Designing a minibinder for a Methanomethylophilus NUDIX domain-containing protein

The site on this NUDIX domain-containing protein from Methanomethylophilus is a patch of strands and loops where nonpolar side chains lie among charged ones, mostly acidic. A binder must cover the greasy surface without stranding charges or backbone groups that water would otherwise satisfy.

Target sequence: MELKGVELRHTVSSALVCGGKVLYLKRPDHAHSFPGKISLVSGSVERGETPEEAARREISEETGISVGFPDAAGEEILVREGNIVWDVHPFLFRVPSEKVALNSENESFRWAVPGEIPEEELVDGVPGLVRSLLG

Starting binder, 70 residues: QAMSDEELADIAYGLQSQGLPVTKSELRDIVENTDNPEVIRIIETFFEELGADSDDWMEEFREIRRRRRQ

Structure prediction before any mutation:
Amino acid sequence: MELKGVELRHTVSSALVCGGKVLYLKRPDHAHSFPGKISLVSGSVERGETPEEAARREISEETGISVGFPDAAGEEILVREGNIVWDVHPFLFRVPSEKVALNSENESFRWAVPGEIPEEELVDGVPGLVRSLLG
Amino acid sequence: QAMSDEELADIAYGLQSQGLPVTKSELRDIVENTDNPEVIRIIETFFEELGADSDDWMEEFREIRRRRRQ
């Protein structure tokens, strides 16, 4: 056995909903994980931050949208990628506008009805997460 | 709705590999319902590999197993 230990990393993943559509972001082709795949607004939980605080920070940084408290929190999902297990903390935020100001973290964005984007284009776990949060 | 032994085994084996997303409820269901020693071993190894970062999960896992042994 040459490989030992698995690292648990906490992330957030937020479904922003406006008018029945969810905000999806395309990851850069050079991303560390899931390059070129489509995800929700996501990022790592930083030291000293709660998952909810991380969600609000990532949404502001990546989309320019300011949000309050989440409208729902979903059940955590574990996603294994090599030696890393991602503990994903899901949140739902209903927002009043589709206006987005992307930063450089993502290549593009799309407001889409759940199910519209082929699942093979999405980061693993995103379709189930969306169904759970909106269900 | 209770998962079958086959479904429980599939989830457990996924934890050993780069695989399917798993929810906390699914892990709890496995821990509460499986009598398969191989599955139990896989889950114990998974949480041990995660170490202190899994303390909440590990504490719940140990409590369920303790209750079942009585």

Every structure and binding effect below comes from computation, and none is measured. All mutations are in the binder, whose short strand initially pairs with the target's backbone at Leu78.

1. P21V changes the binder's strand, where Pro21 only grazes target residues Ile77, Leu78, Val79 and Gly125. How should this candidate rank against the starting design? Prediction: above it, so P21V is kept. Val21 packs on the target's Ile77, Asp124 and Gly125, and binder Leu20 gains backbone hydrogen bonding with target Arg80. Valine suits strands better than proline, which probably improves the pairing.

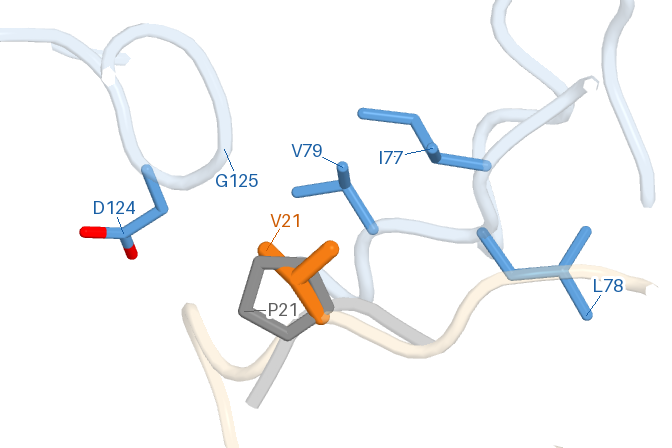
P21V near target Ile77, Asp124 and Gly125, with the old side chain gray, the new one orange and target residues blue. Only one of the repeated predictions is pictured each time, with dashes for its possible hydrogen bonds; only those that persist from model to model count as bonds in the text.

2. Q18K/T23I/E49Y replaces loop residue Gln18, which brushes target Arg80 and Gly82; strand residue Thr23, against target Glu75 and Ile77; and helix 3 residue Glu49, which contacts target Val6 and forms a salt bridge with Arg80. Does it outperform the best design so far? Prediction: no, it falls far behind, with no reliable docking. Losing the salt bridge may matter, but the mutations cannot be separated.

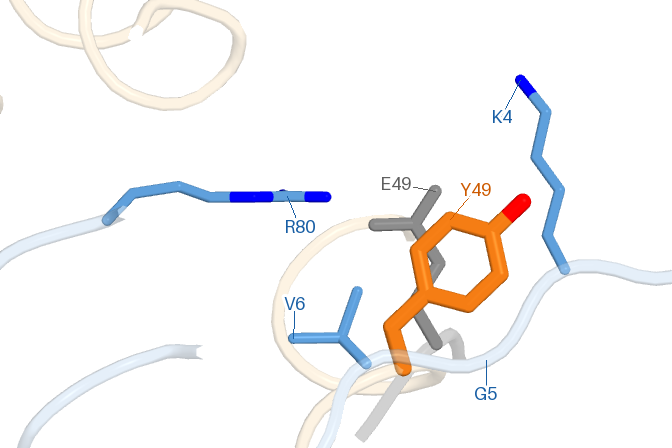
E49Y, overlaid on the earlier pose, near target Val6 and Arg80.

3. V21Y enlarges the strand residue resting on target Ile77, Asp124 and Gly125. Which way does affinity move? Prediction: sharply downward. The binder finds no convincing position, perhaps because a space that fits valine cannot hold an aromatic ring.

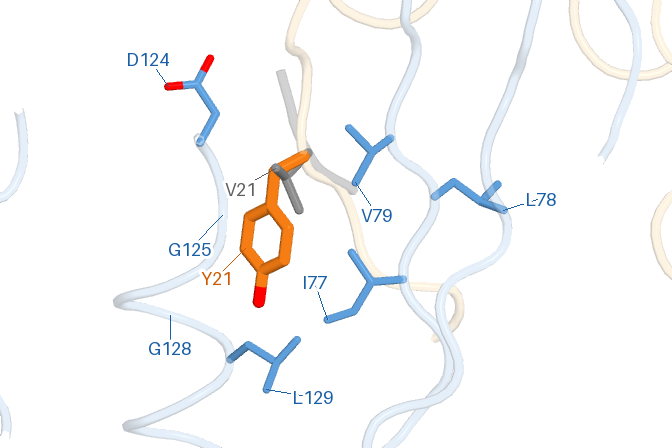
V21Y beside target Ile77, Val79, Asp124 and Gly125.

4. L20F alters a strand residue whose contact with target Arg80 is through the backbone. In which direction does it push binding? Prediction: upward, and L20F joins P21V. Phe20 keeps the backbone pairing and packs on target Leu78, Arg80 and Val85. The ring plausibly covers this patch better, although binder Phe46 loses contact with Val85.

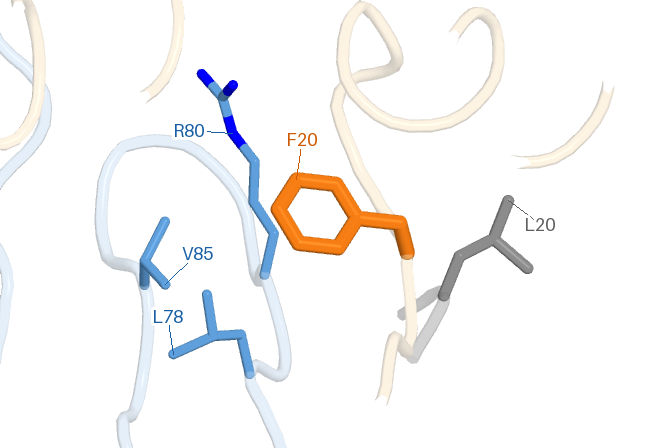
L20F with target Leu78, Arg80 and Val85.

5. F46W enlarges a helix 3 ring lying on target Leu78. Could it weaken the interaction? Prediction: yes, greatly. Trp46 still touches Leu78, while binder Thr23 leaves target Ile77 and nearby hydrogen bonds rearrange. Crowding is possible, but these contacts do not explain so large a drop.

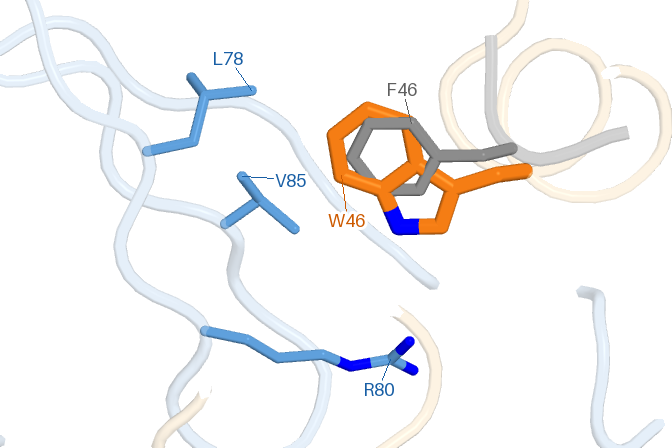
F46W with target Leu78, Arg80 and Val85.

6. V21Y returns, now alongside Phe20, with Val21 resting on target Val79, Asp124 and Gly125. Does it hurt binding? Prediction: yes, badly. Again no dependable complex forms, suggesting that tyrosine is too bulky here whichever residue precedes it.

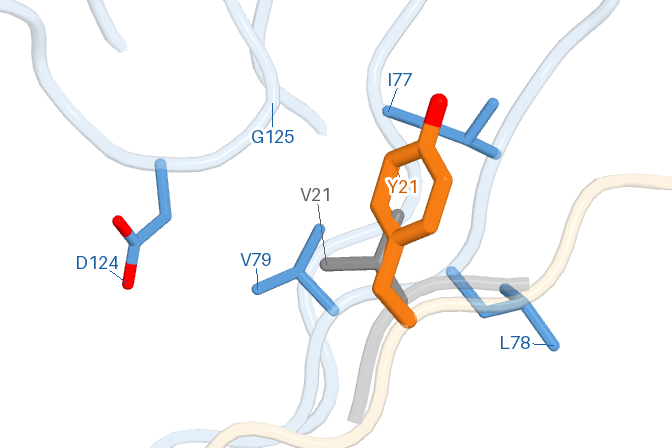
V21Y beside target Val79, Asp124 and Gly125.

7. F20E puts an acid in place of the ring covering target Leu78, Arg80 and Val85. Where should this candidate rank? Prediction: below the best design so far. Glu20 only skims target Leu78, Val79 and Arg80, losing the backbone pairing without forming a salt bridge. Nonpolar cover seems more valuable here than a charge opposite to arginine's.

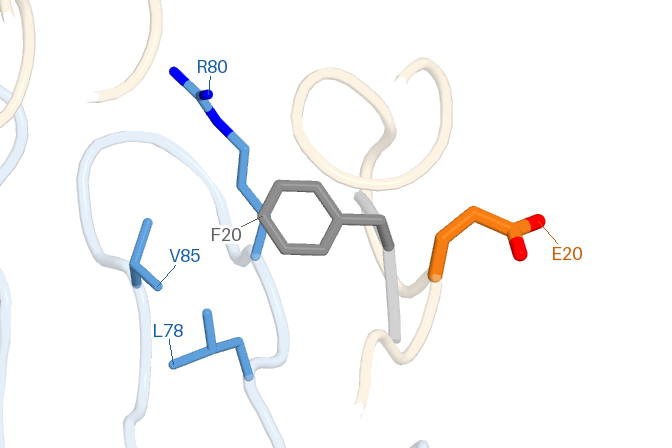
F20E with target Leu78, Arg80 and Val85.

8. K24E reverses a charge in helix 2, where Lys24 packs on target Glu75 and pairs with the backbone of Glu76. Does it beat the best design so far? Prediction: no, it is far worse. Glu24 loses those contacts and sits near the target's Glu76, so repulsion between acids is the likely cause.

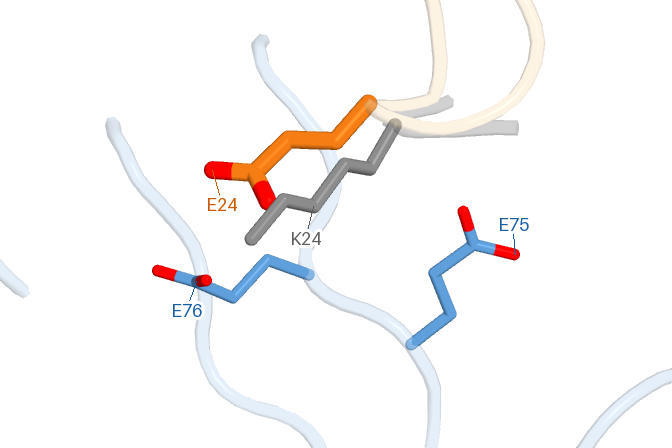
K24E next to target Glu75 and Glu76.

9. L27R changes a helix 2 leucine that hardly reaches target Leu78. Which way does affinity go? Prediction: steeply downward, with no credible bound arrangement. So faint a contact explains little; arginine may disturb the binder's own packing or bring charge into a nonpolar region.

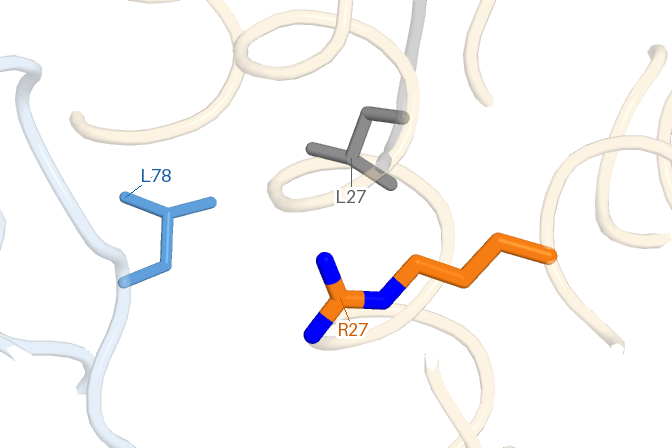
L27R, overlaid on the earlier pose, near target Leu78.

10. L50F swaps a helix 3 leucine on target Val85 for a ring. In which direction does it push binding? Prediction: neither; binding stays about level, and Leu50 remains. Phe50 reaches target Val6 and Leu8 as well as Val85, but binder Phe46 leaves target Leu78. Gains and losses may cancel.

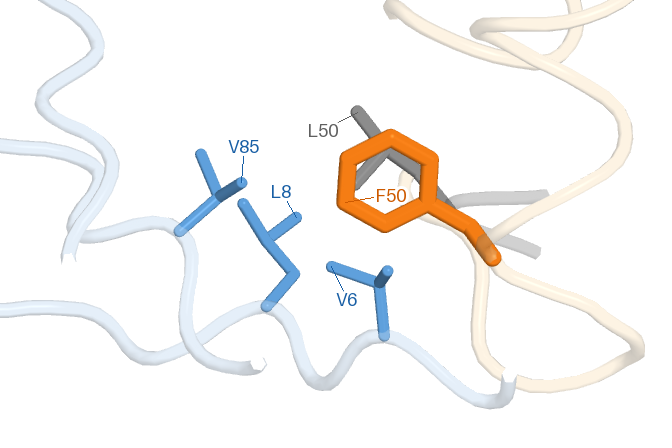
L50F with target Val6, Leu8 and Val85.

11. T45Q lengthens a helix 3 residue with no lasting target contact. Could it weaken the interaction? Prediction: yes, it likely does. Gln45 makes no persistent contact either, and binder Gln18 changes how it meets target Gly82. The contacts offer no clear reason for the loss.

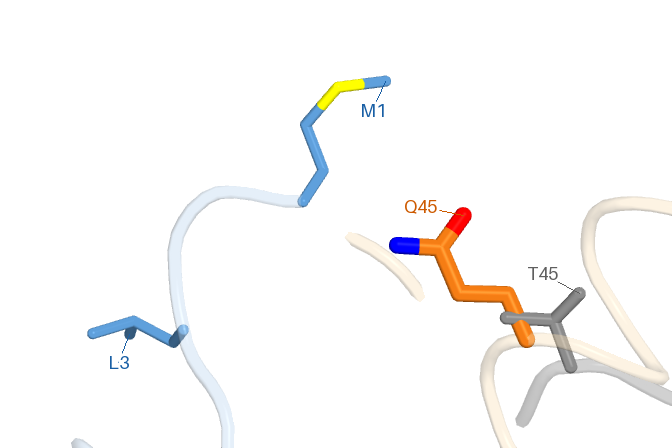
T45Q near target Met1 and Leu3.

12. F20Y/R28L/E49N changes Phe20, on target Leu78, Arg80 and Val85; helix 2 residue Arg28, without a regular partner; and Glu49, now on target Leu3. Does it hurt binding? Prediction: yes, severely, and the binder's placement becomes uncertain. Tyrosine's hydroxyl might suit the nonpolar patch poorly, but any of the three could be responsible.

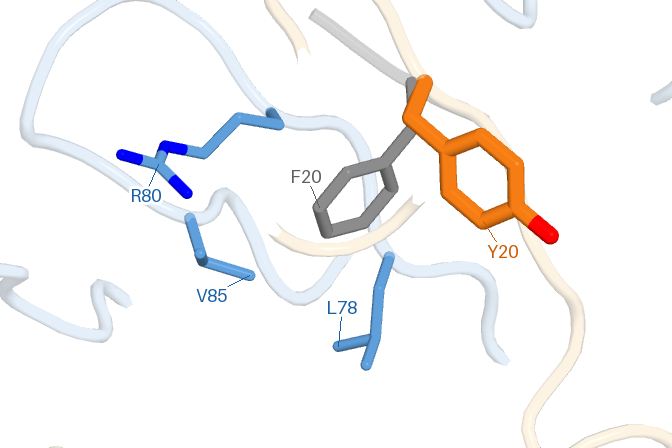
F20Y with target Leu78, Arg80 and Val85.

13. G19R/K24R/W57Y changes strand residue Gly19, just touching target Arg80; Lys24, at target Glu75 and Glu76; and helix 4 residue Trp57, which packs on target Leu78 and hydrogen-bonds to Asp87. How should it rank? Prediction: far above the best design so far, so all three carry forward. Arg19 forms a salt bridge with target Asp124, and Arg24 with Glu76, on which it also packs. Tyr57 keeps the tryptophan's partners and adds packing and hydrogen bonding with Glu76. Together they probably complement the target's acids better, even though binder Ser25 loses its hydrogen bonding to target Glu75.

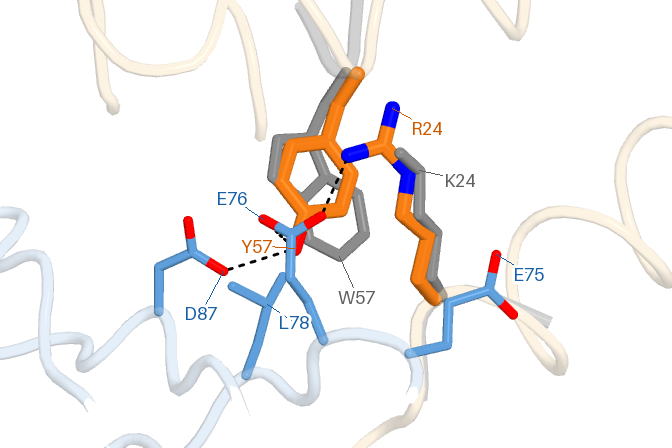
W57Y and K24R with target Glu75, Glu76, Leu78 and Asp87.

14. R24K restores lysine where Arg24 packs on target Glu75 and Glu76, holding the latter by backbone and charge. Does it outperform the best design so far? Prediction: no, it underperforms. Lys24 keeps the salt bridge and backbone pairing but no longer packs on Glu76. This isolates a benefit of arginine, possibly from its broad, flat tip.

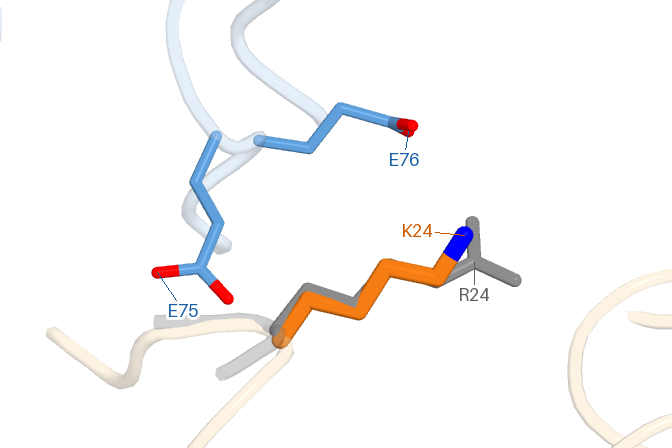
R24K next to target Glu75 and Glu76.

15. E49S/L50F/Y57F changes Glu49, on target Leu3; Leu50, on target Leu8 and Val85; and Tyr57, which lies on target Leu78 and hydrogen-bonds to Glu76 and Asp87. Which way does affinity move? Prediction: downward. Ser49 and Phe50 keep the same partners, whereas Phe57 makes only glancing contact with Glu76 and Leu78. The missing hydroxyl is a reasonable suspect, though it is not tested alone.

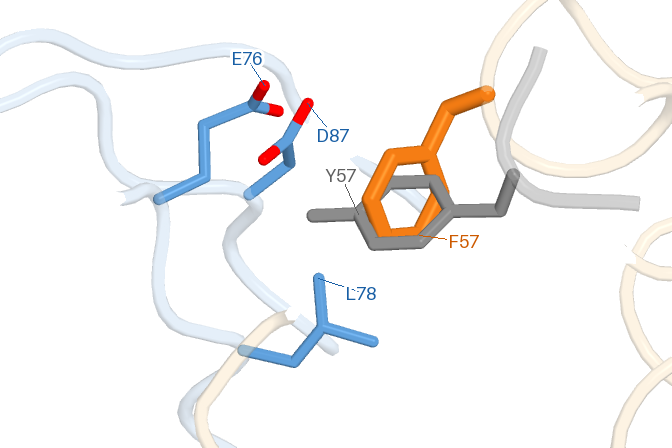
Y57F with target Glu76, Leu78 and Asp87.

16. F20Y/V21L/R24F replaces Phe20, on target Leu78 and Arg80; Val21, on target Val79, Asp124 and Gly125; and Arg24, at target Glu75 and Glu76. In which direction does it push binding? Prediction: strongly downward. Tyr20 leaves Leu78, Leu21 trades Asp124 for Ile77, and Phe24 packs on Glu76 and Leu78 without the salt bridge or backbone pairing. Each change could contribute.

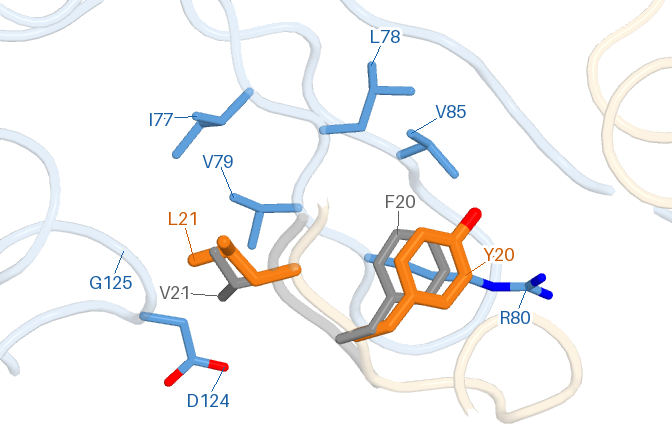
V21L and F20Y with target Ile77, Leu78, Val79, Arg80 and Asp124.

17. F20E/D53S/Y57N changes Phe20, on target Leu78 and Arg80; loop residue Asp53, which skims target Leu8 and His10; and Tyr57, spanning target Glu76, Leu78 and Asp87. Could it weaken the interaction? Prediction: yes, drastically, leaving no trustworthy bound structure. F20E is already unfavorable alone, and removing another ring from Leu78 may compound the damage.

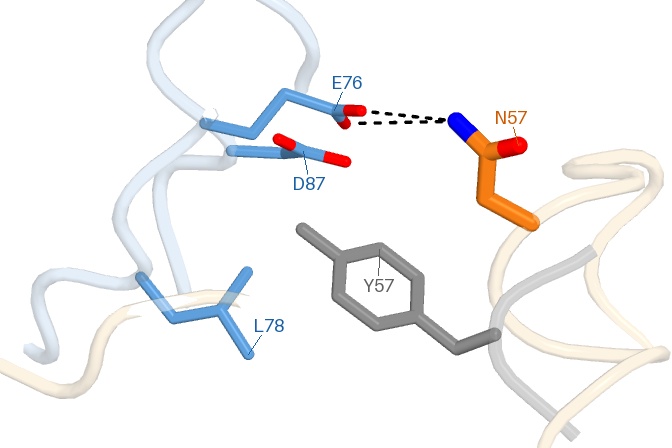
Y57N with target Glu76, Leu78 and Asp87.

The best design overall is candidate 13, carrying G19R/L20F/P21V/K24R/W57Y. It is predicted to bind far better than the start, with a confidently modelled interface.

Final binder: QAMSDEELADIAYGLQSQRFVVTRSELRDIVENTDNPEVIRIIETFFEELGADSDDYMEEFREIRRRRRQ

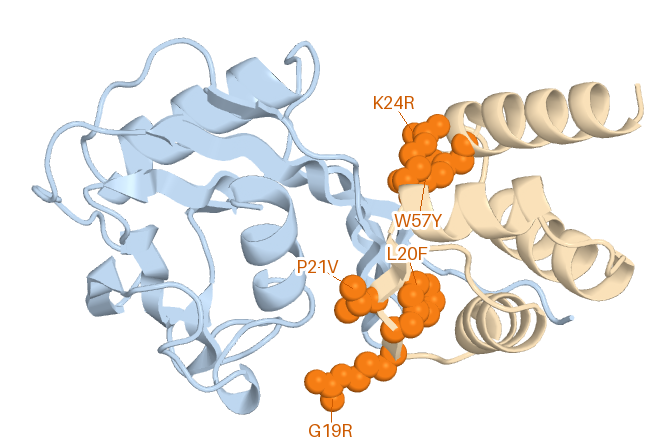
The final complex, with the target pale blue, the binder pale orange and side chains that differ from the start as orange spheres.

The predictions favor a binder whose backbone, through positions 20, 22 and 24, pairs with target Arg80, Leu78 and Glu76. Compact valine suits binder position 21, and phenylalanine suits position 20. Binder Phe20, Val22, Phe46, Phe47 and Tyr57 surround target Leu78, while leucine or phenylalanine at binder position 50 covers target Leu8 and Val85.

Around this nonpolar center, the predictions favor partners for the target's acids. Arginine at binder position 24 meets Glu76 and does better than lysine. Binder Arg19 pairs with Asp124, Arg28 with Glu75, and Tyr57 hydrogen-bonds to Glu76 and Asp87, although their separate contributions remain untested.

In the binder, the predictions disfavor glutamate at 20 or 24, proline or tyrosine at 21, arginine at 27, glutamine at 45 and tryptophan at 46. Tyrosine at 20 is suspect, but appears only alongside other mutations.